A binder for the YjbR protein from Oryzihumus faces a problem of mixed chemistry. The site spans strands and loops where aromatic, aliphatic and methionine side chains lie close to positively charged ones. A partner must cover the greasy surface without depriving the polar groups of the hydrogen bonds that water would supply.

The target sequence is: MSPHPRYEPGDPALLVRVRGLLADLPGVEEHFGVGHPQFQVRAKSLAMFMPEHHGVAWDAVWVKATTEVQQDLVARDGQRWFRPPYVGPRGWVGARLTAFDGDADPAWDDLGELLESAWRSVAPKRVIAAHDG

The starting binder, a nanobody, is: QVQLQESGGGLVQAGGSLRLSCAASGSISNIFAVGWYRQAPGKEREQVAGIYIFGSIYYADSVKGRFTISRDNDTVYLQMNSLKPEDTAVYYCAALGLIGEDDVEFEQYWGQGTQVTVSS

Predicted starting complex, target first:
């Protein structure tokens, strides 16, 4: 028996959980444009909350990463991680949140690490230094 | 300069239907998504629907089952059925164009809006 039931597609708790992973990263702005939340630092997107399937909203998050990280995660666990369309060639990786084993899934920690790395890749150096110092 | 132009608004009785259209007056590089927003007097602007370049679709809970967004070539439509007085608002089309080569950055374009009035 899994420790926690999986989230249903479109569950608003998914976005709340992702916001929680970003809460301590300075300068992150949430922009709700054209049907999906985008998380940006000074206009550069680091993550997007995206539906994976037609008619199913908020069941994935696409995170800025590298081609190497994307390929490694997808090869390790293609059920939870995928190459998103359009931004995948730029090294973004998708997290299929409805495939996570609820709140206790270790993939949430992996996602948190990805989100912090994405933030470091787009945030100004002074903002990063202030945060780390 | 790219401009979005909405059309199809008007006055309709509750329970009626309207179909809004959104067309661009020029080229938007790498259109990622197009959506519909509305703003009633004294209220914040809210998104009601969106369609991504990949075909994925978003609806706000308040319009699910009544509104349908679709695309035919370069025109995006919003079919609004079972209209209620609460749907009265100015409806805006908006588009996101991807402008970054290495980073993902969006440029947002807005139409001027079209009035929808639903009488009881």

Residues are numbered sequentially along each chain, without an antibody numbering scheme. All structures and effects described here come from computation, and none has been measured. Each variant is made from, and compared with, the best design so far, called the incumbent. The first incumbent is the starting nanobody, which cannot be placed on the target with confidence.

## Variant 1: G35Q and V104Y

If G35Q in CDR1 and V104Y in CDR3 are introduced, the predicted verdict for binding is impairment. Both add bulk and a polar group, but neither incumbent nor variant has a dependable binding geometry, so contacts cannot explain the result. The starting design stays.

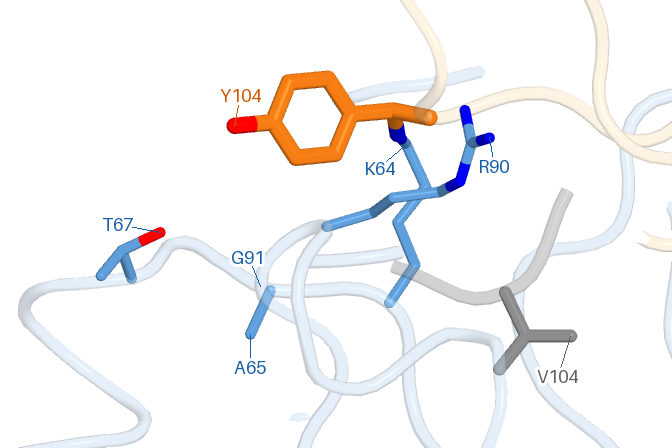
V104Y near target K64, T67 and R90, with the old binder laid onto the new pose, the old side chain gray, the new one orange and target residues blue. In every panel, a dashed line is a polar contact in that particular model; a bond that most other predictions lack is treated as absent in the text.

## Variant 2: Y52R and V104Y

If the binder undergoes Y52R in CDR2 and V104Y in CDR3, its complex is expected to form less readily. Placement remains uncertain. V104Y has now appeared in two discarded variants, but never alone, so it cannot be assigned the blame.

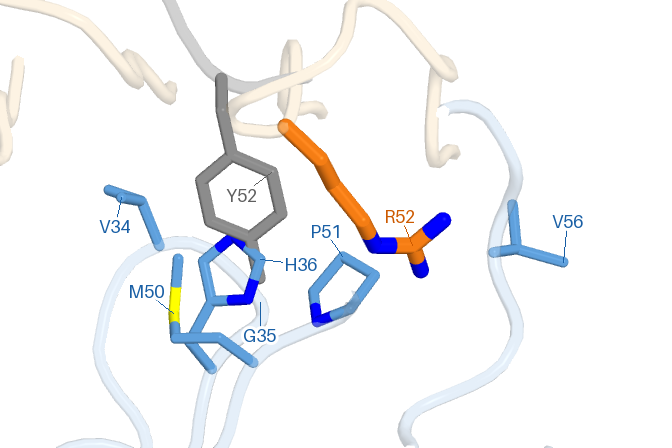
Y52R near target H36, M50 and P51.

## Variant 3: L98I

Relative to the incumbent, L98I in CDR3 leaves the predicted association about the same. The mutation moves a branch while preserving size and hydrophobicity, which may explain its small effect. No reliable pose emerges, and leucine stays.

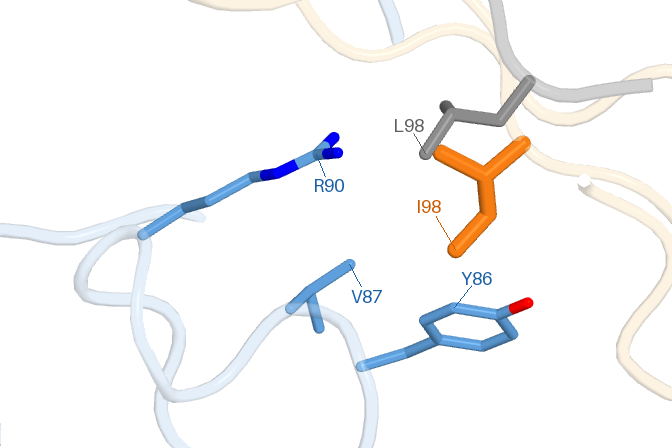
L98I near target Y86, V87 and R90.

## Variant 4: F32Q, Y52H and G55N

Checked in silico, F32Q in CDR1 with Y52H and G55N in CDR2 looks like a downgrade. Two large aromatics give way to more polar groups, and a flexible glycine gains a side chain. Without a trustworthy pose their effects cannot be separated, and all are dropped.

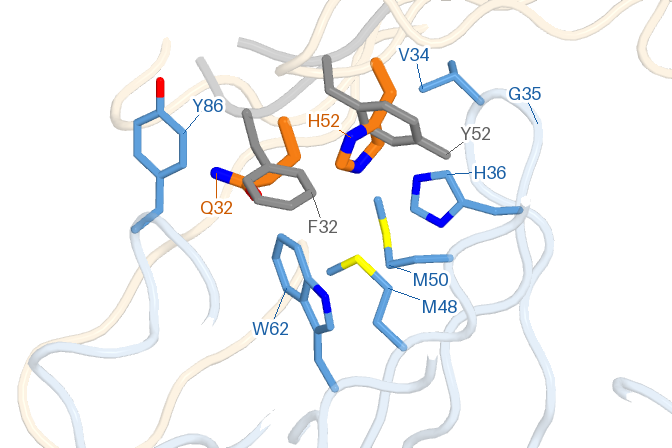
Y52H and F32Q near target H36, M50, W62 and Y86.

## Variant 5: L96Y and E101D

For the CDR3 pair L96Y and E101D, the computed consequence for complex formation is a loss. One replaces a branched chain with a broad ring, and the other shortens an acid. The pose is still unresolved, so the cause is unknown, and neither is kept.

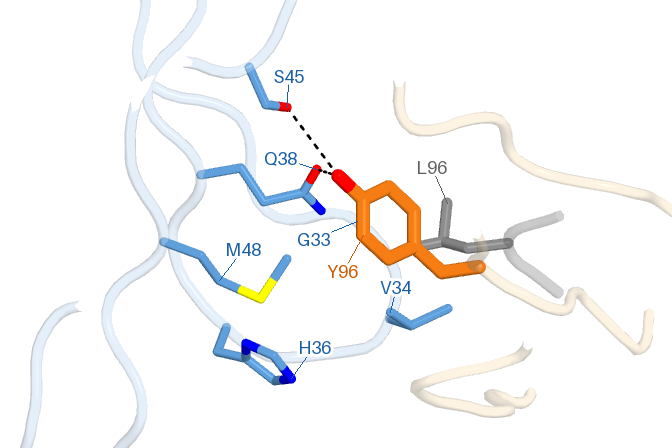
L96Y near target G33, V34 and M48.

## Variant 6: F32A

If F32A is introduced in CDR1, the predicted verdict is impairment, and it is set aside. This single mutation trims a ring to a methyl group. Position 32 may need more hydrophobic volume than alanine offers, although no dependable contacts support that inference here.

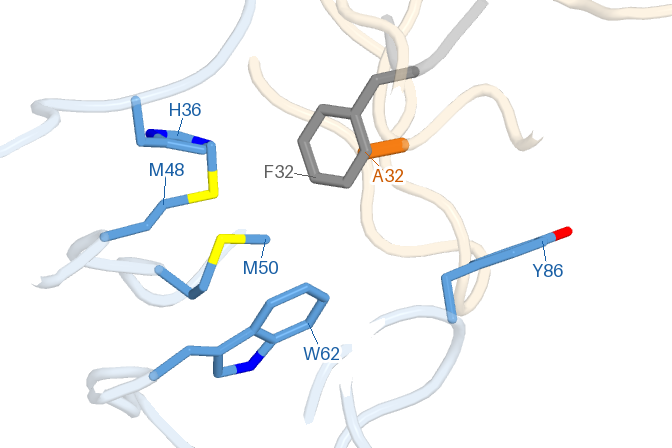
F32A near target M50, W62 and Y86.

## Variant 7: Y52K

If the binder undergoes Y52K in CDR2, its complex is predicted to form less readily. The geometry is again uncertain. Taken with the arginine and histidine variants, this isolated change suggests that position 52 is a poor place for a basic group. Tyrosine remains.

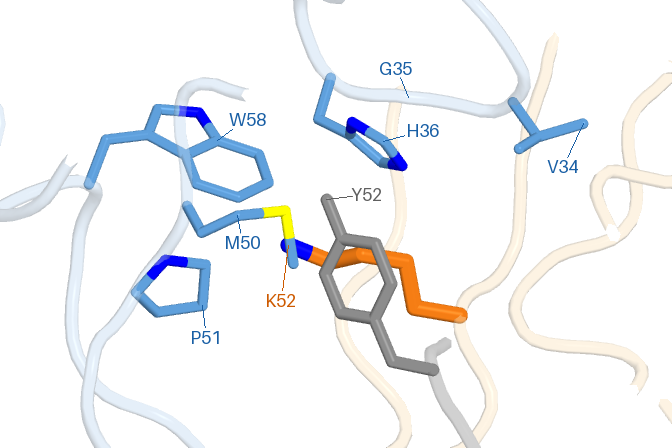
Y52K near target H36, M50 and P51.

## Variant 8: I31L, Y52R and L96V

Relative to the incumbent, I31L, Y52R and L96V, one in each CDR, weaken the modelled association. Two are modest aliphatic exchanges, so the charge at position 52 is a plausible suspect, though no reliable pose confirms it. The starting design remains the incumbent.

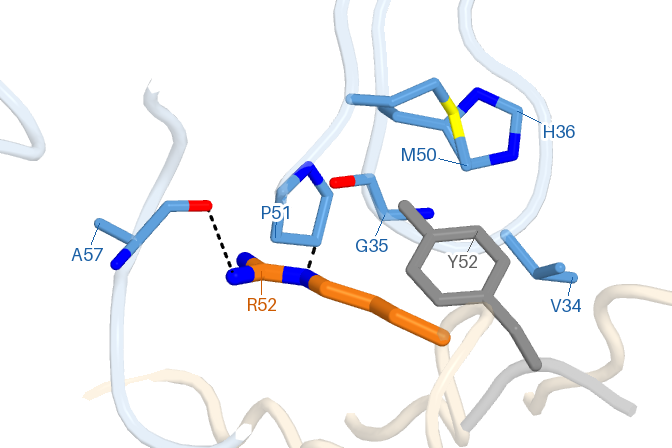
Y52R near target V34, H36, M50 and P51.

## Variant 9: F32L and A33V

Checked in silico, the CDR1 pair F32L and A33V looks like an upgrade, and it becomes the incumbent. The binder now adopts a confident pose, with its L32 against target W62 and Y86 and its V33 against target H36.

Branched aliphatic groups can cover aromatic surfaces without burying any polar atoms. Leucine may fit where phenylalanine is awkward and alanine too small, but valine also adds nonpolar surface, and the credit belongs to the pair.

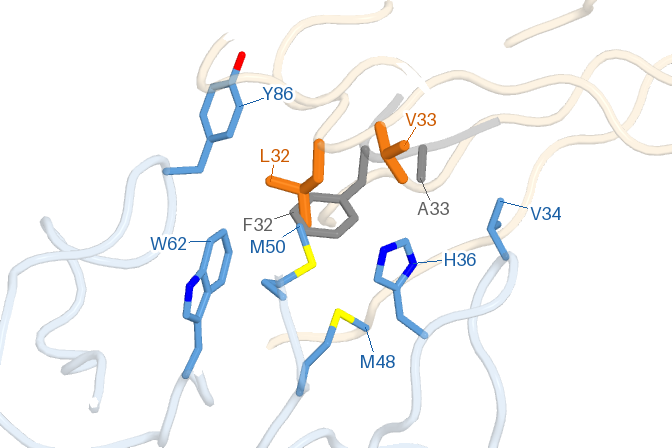
F32L and A33V near target H36, W62 and Y86.

## Variant 10: I53P and L96P

For I53P in CDR2 with L96P in CDR3, the computed consequence is a large loss. In the incumbent, binder I53 rests on target P85 and Y86, while binder L96 covers target G33, V34 and M48. With the prolines, the confident pose disappears.

Proline restricts the backbone and removes its amide hydrogen, so these mutations probably distort the loops as well as removing nonpolar contact. Both are rejected.

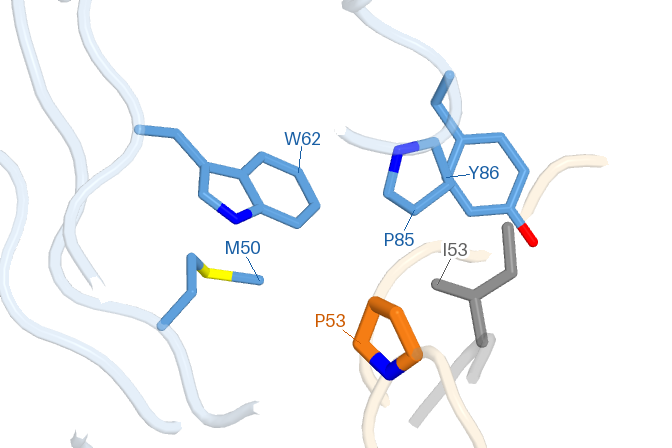
I53P near target P85 and Y86.

## Variant 11: E105R

If E105R is introduced in CDR3, the predicted verdict is improvement, and it is carried forward. The glutamate only grazes target A43, K44 and S45, whereas arginine settles against A43. Elsewhere, binder V33 loses contact with target H36.

Charge alone would favor an acid near a lysine. The likelier explanation is that the glutamate is poorly placed to pair with it, while arginine's longer chain makes a closer fit.

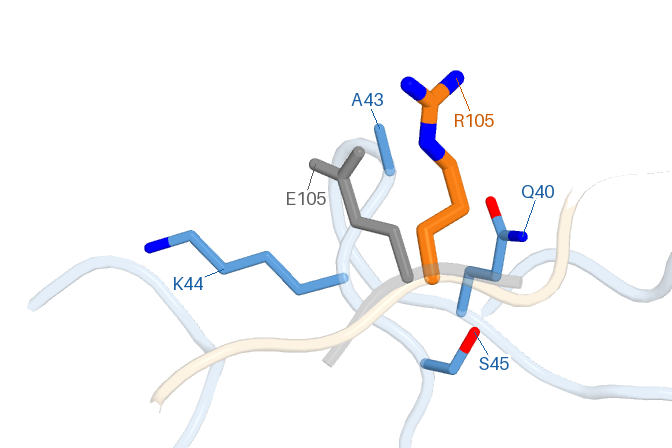
E105R near target A43, K44 and S45.

## Variant 12: I31W, Y58E and L98Q

If the binder undergoes I31W in CDR1, Y58E in CDR2 and L98Q in CDR3, its complex is expected to form less readily. Tryptophan, like the isoleucine before it, merely brushes target Y86. Binder Y58 lies against target V56 and A57, but glutamate only skims G55 and V56. Binder L98 covers target V87, whereas glutamine makes faint contact with V87 and R90.

Binder L32 gains target M48, and binder L96 loses target G33. Replacing snug nonpolar contacts with loose polar ones plausibly accounts for the result, and the incumbent stands.

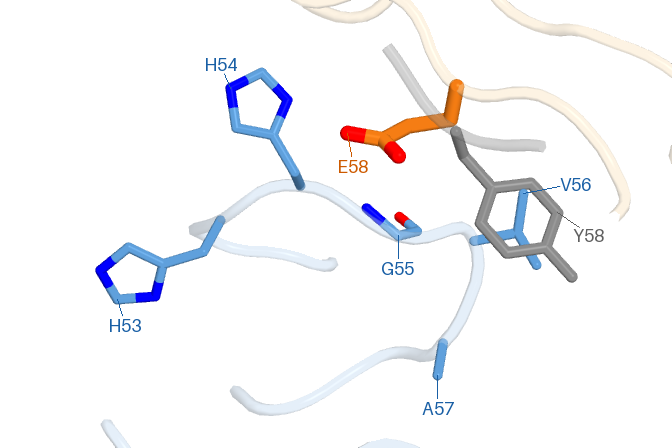
Y58E near target G55, V56 and A57.

## Variant 13: S56T and L96I

Relative to the incumbent, S56T in CDR2 and L96I in CDR3 scarcely alter the predicted association. Serine barely reaches target E52 and H54, while threonine meets P51. Isoleucine keeps leucine's contacts with target V34 and M48 but exchanges G33 for H36.

Binder R105 gains a hydrogen bond to the target A43 backbone, and binder F106 loses its packing against target Q38. Gains and losses appear to cancel, and neither mutation is kept.

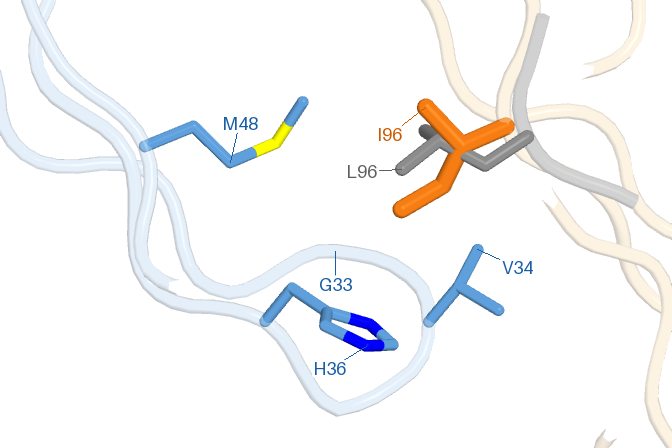
L96I near target G33, V34, H36 and M48.

## Variant 14: S56G, Y58S and E101D

Checked in silico, S56G and Y58S in CDR2 with E101D in CDR3 look like an upgrade, and all enter the incumbent. Glycine, like serine, only grazes target H54. Position 58 moves from target V56 and A57 to Y7. Binder E101 makes marginal contact with target R90, whereas D101 hydrogen-bonds to it through its own backbone. Binder N30 loses contact with target Y86.

Smaller side chains may let the loops settle closer, though no mutation is isolated. E101D also appeared in a discarded variant, so its value may depend on context.

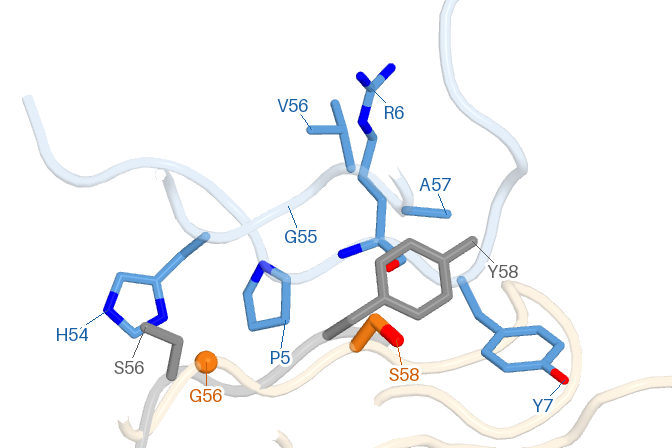
Y58S and S56G near target Y7, H54, V56 and A57.

## Variant 15: S58R

For S58R in CDR2, the computed consequence is essentially no difference. Serine touches target Y7, and arginine lies against target A57 instead. One contact seems to substitute for another, suggesting room for quite different sizes here. Serine stays.

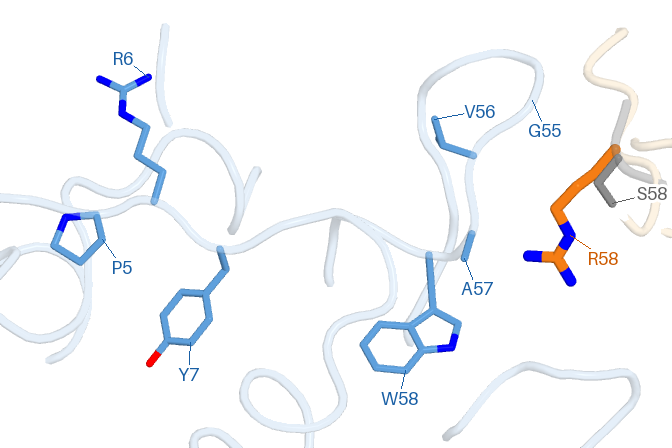
S58R near target Y7 and A57.

## Variant 16: Y52I, I53M and I57T

If Y52I, I53M and I57T are introduced in CDR2, the predicted verdict is improvement, and all are kept. Binder Y52 hydrogen-bonds to target H36 and contacts H36, M50 and P51, of which isoleucine retains only P51. Methionine at 53 touches target Y86 more lightly than isoleucine does. Position 57 remains peripheral, shifting from target H54 and G55 to V56.

The gains lie in CDR1, where binder I31 forms a backbone hydrogen bond to target Y86, and binder L32 and V33 both reach target M50. Meanwhile binder Y37 loses its hydrogen bond to the target G35 backbone, binder A94 leaves target V34, and binder L96 leaves target H36. Removing the tyrosine may open M50 to CDR1, but the mutations are tested only together.

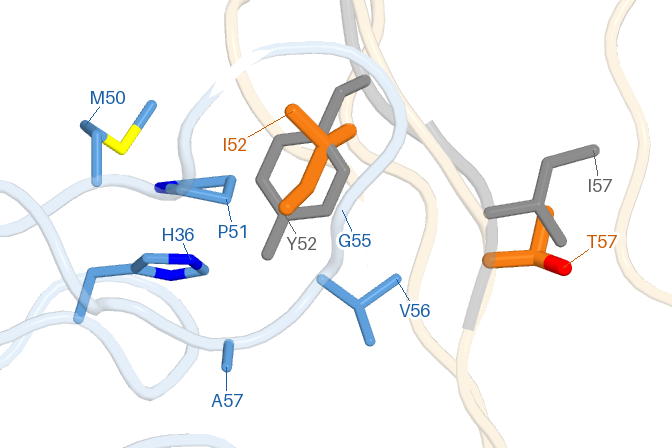
Y52I and I57T near target H36, M50, P51 and V56.

## What the target asks of a binder

Variant 16 is the best design overall. It carries F32L, A33V, Y52I, I53M, S56G, I57T, Y58S, E101D and E105R, has a confident modelled interface, and is predicted to bind far better than the start.

Its sequence is: QVQLQESGGGLVQAGGSLRLSCAASGSISNILVVGWYRQAPGKEREQVAGIIMFGGTSYADSVKGRFTISRDNDTVYLQMNSLKPEDTAVYYCAALGLIGDDDVRFEQYWGQGTQVTVSS

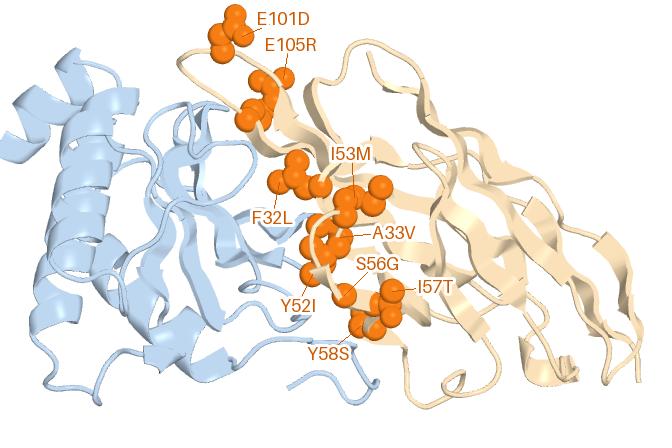
The whole final complex, with the target pale blue, the binder pale orange and side chains that differ from the start as orange spheres.

The predictions favor a nonpolar center. Branched side chains at binder 32 and 33 together cover target V34, H36, M50, W62 and Y86. Aliphatic groups at binder 52, 96 and 98 meet target P51, M48 and V87 respectively. Binder F54 and F106, never varied, both lay aromatic rings against target W62.

Around that center, the model relies on polar contacts. The backbones of binder I31, G56, G100, D101, V104 and F106 hydrogen-bond to the target. Binder D103, also unvaried, forms salt bridges with target K44 and K64, and binder R105 bonds to the target A43 backbone. Arginine is favored over glutamate at 105, while position 58 accepts serine or arginine.

The predictions argue against alanine at binder 32, basic groups at 52 and paired prolines at 53 and 96. Less certainly, because these changes come only in combination, they discourage tyrosine at 96 or 104 and a polar replacement for L98.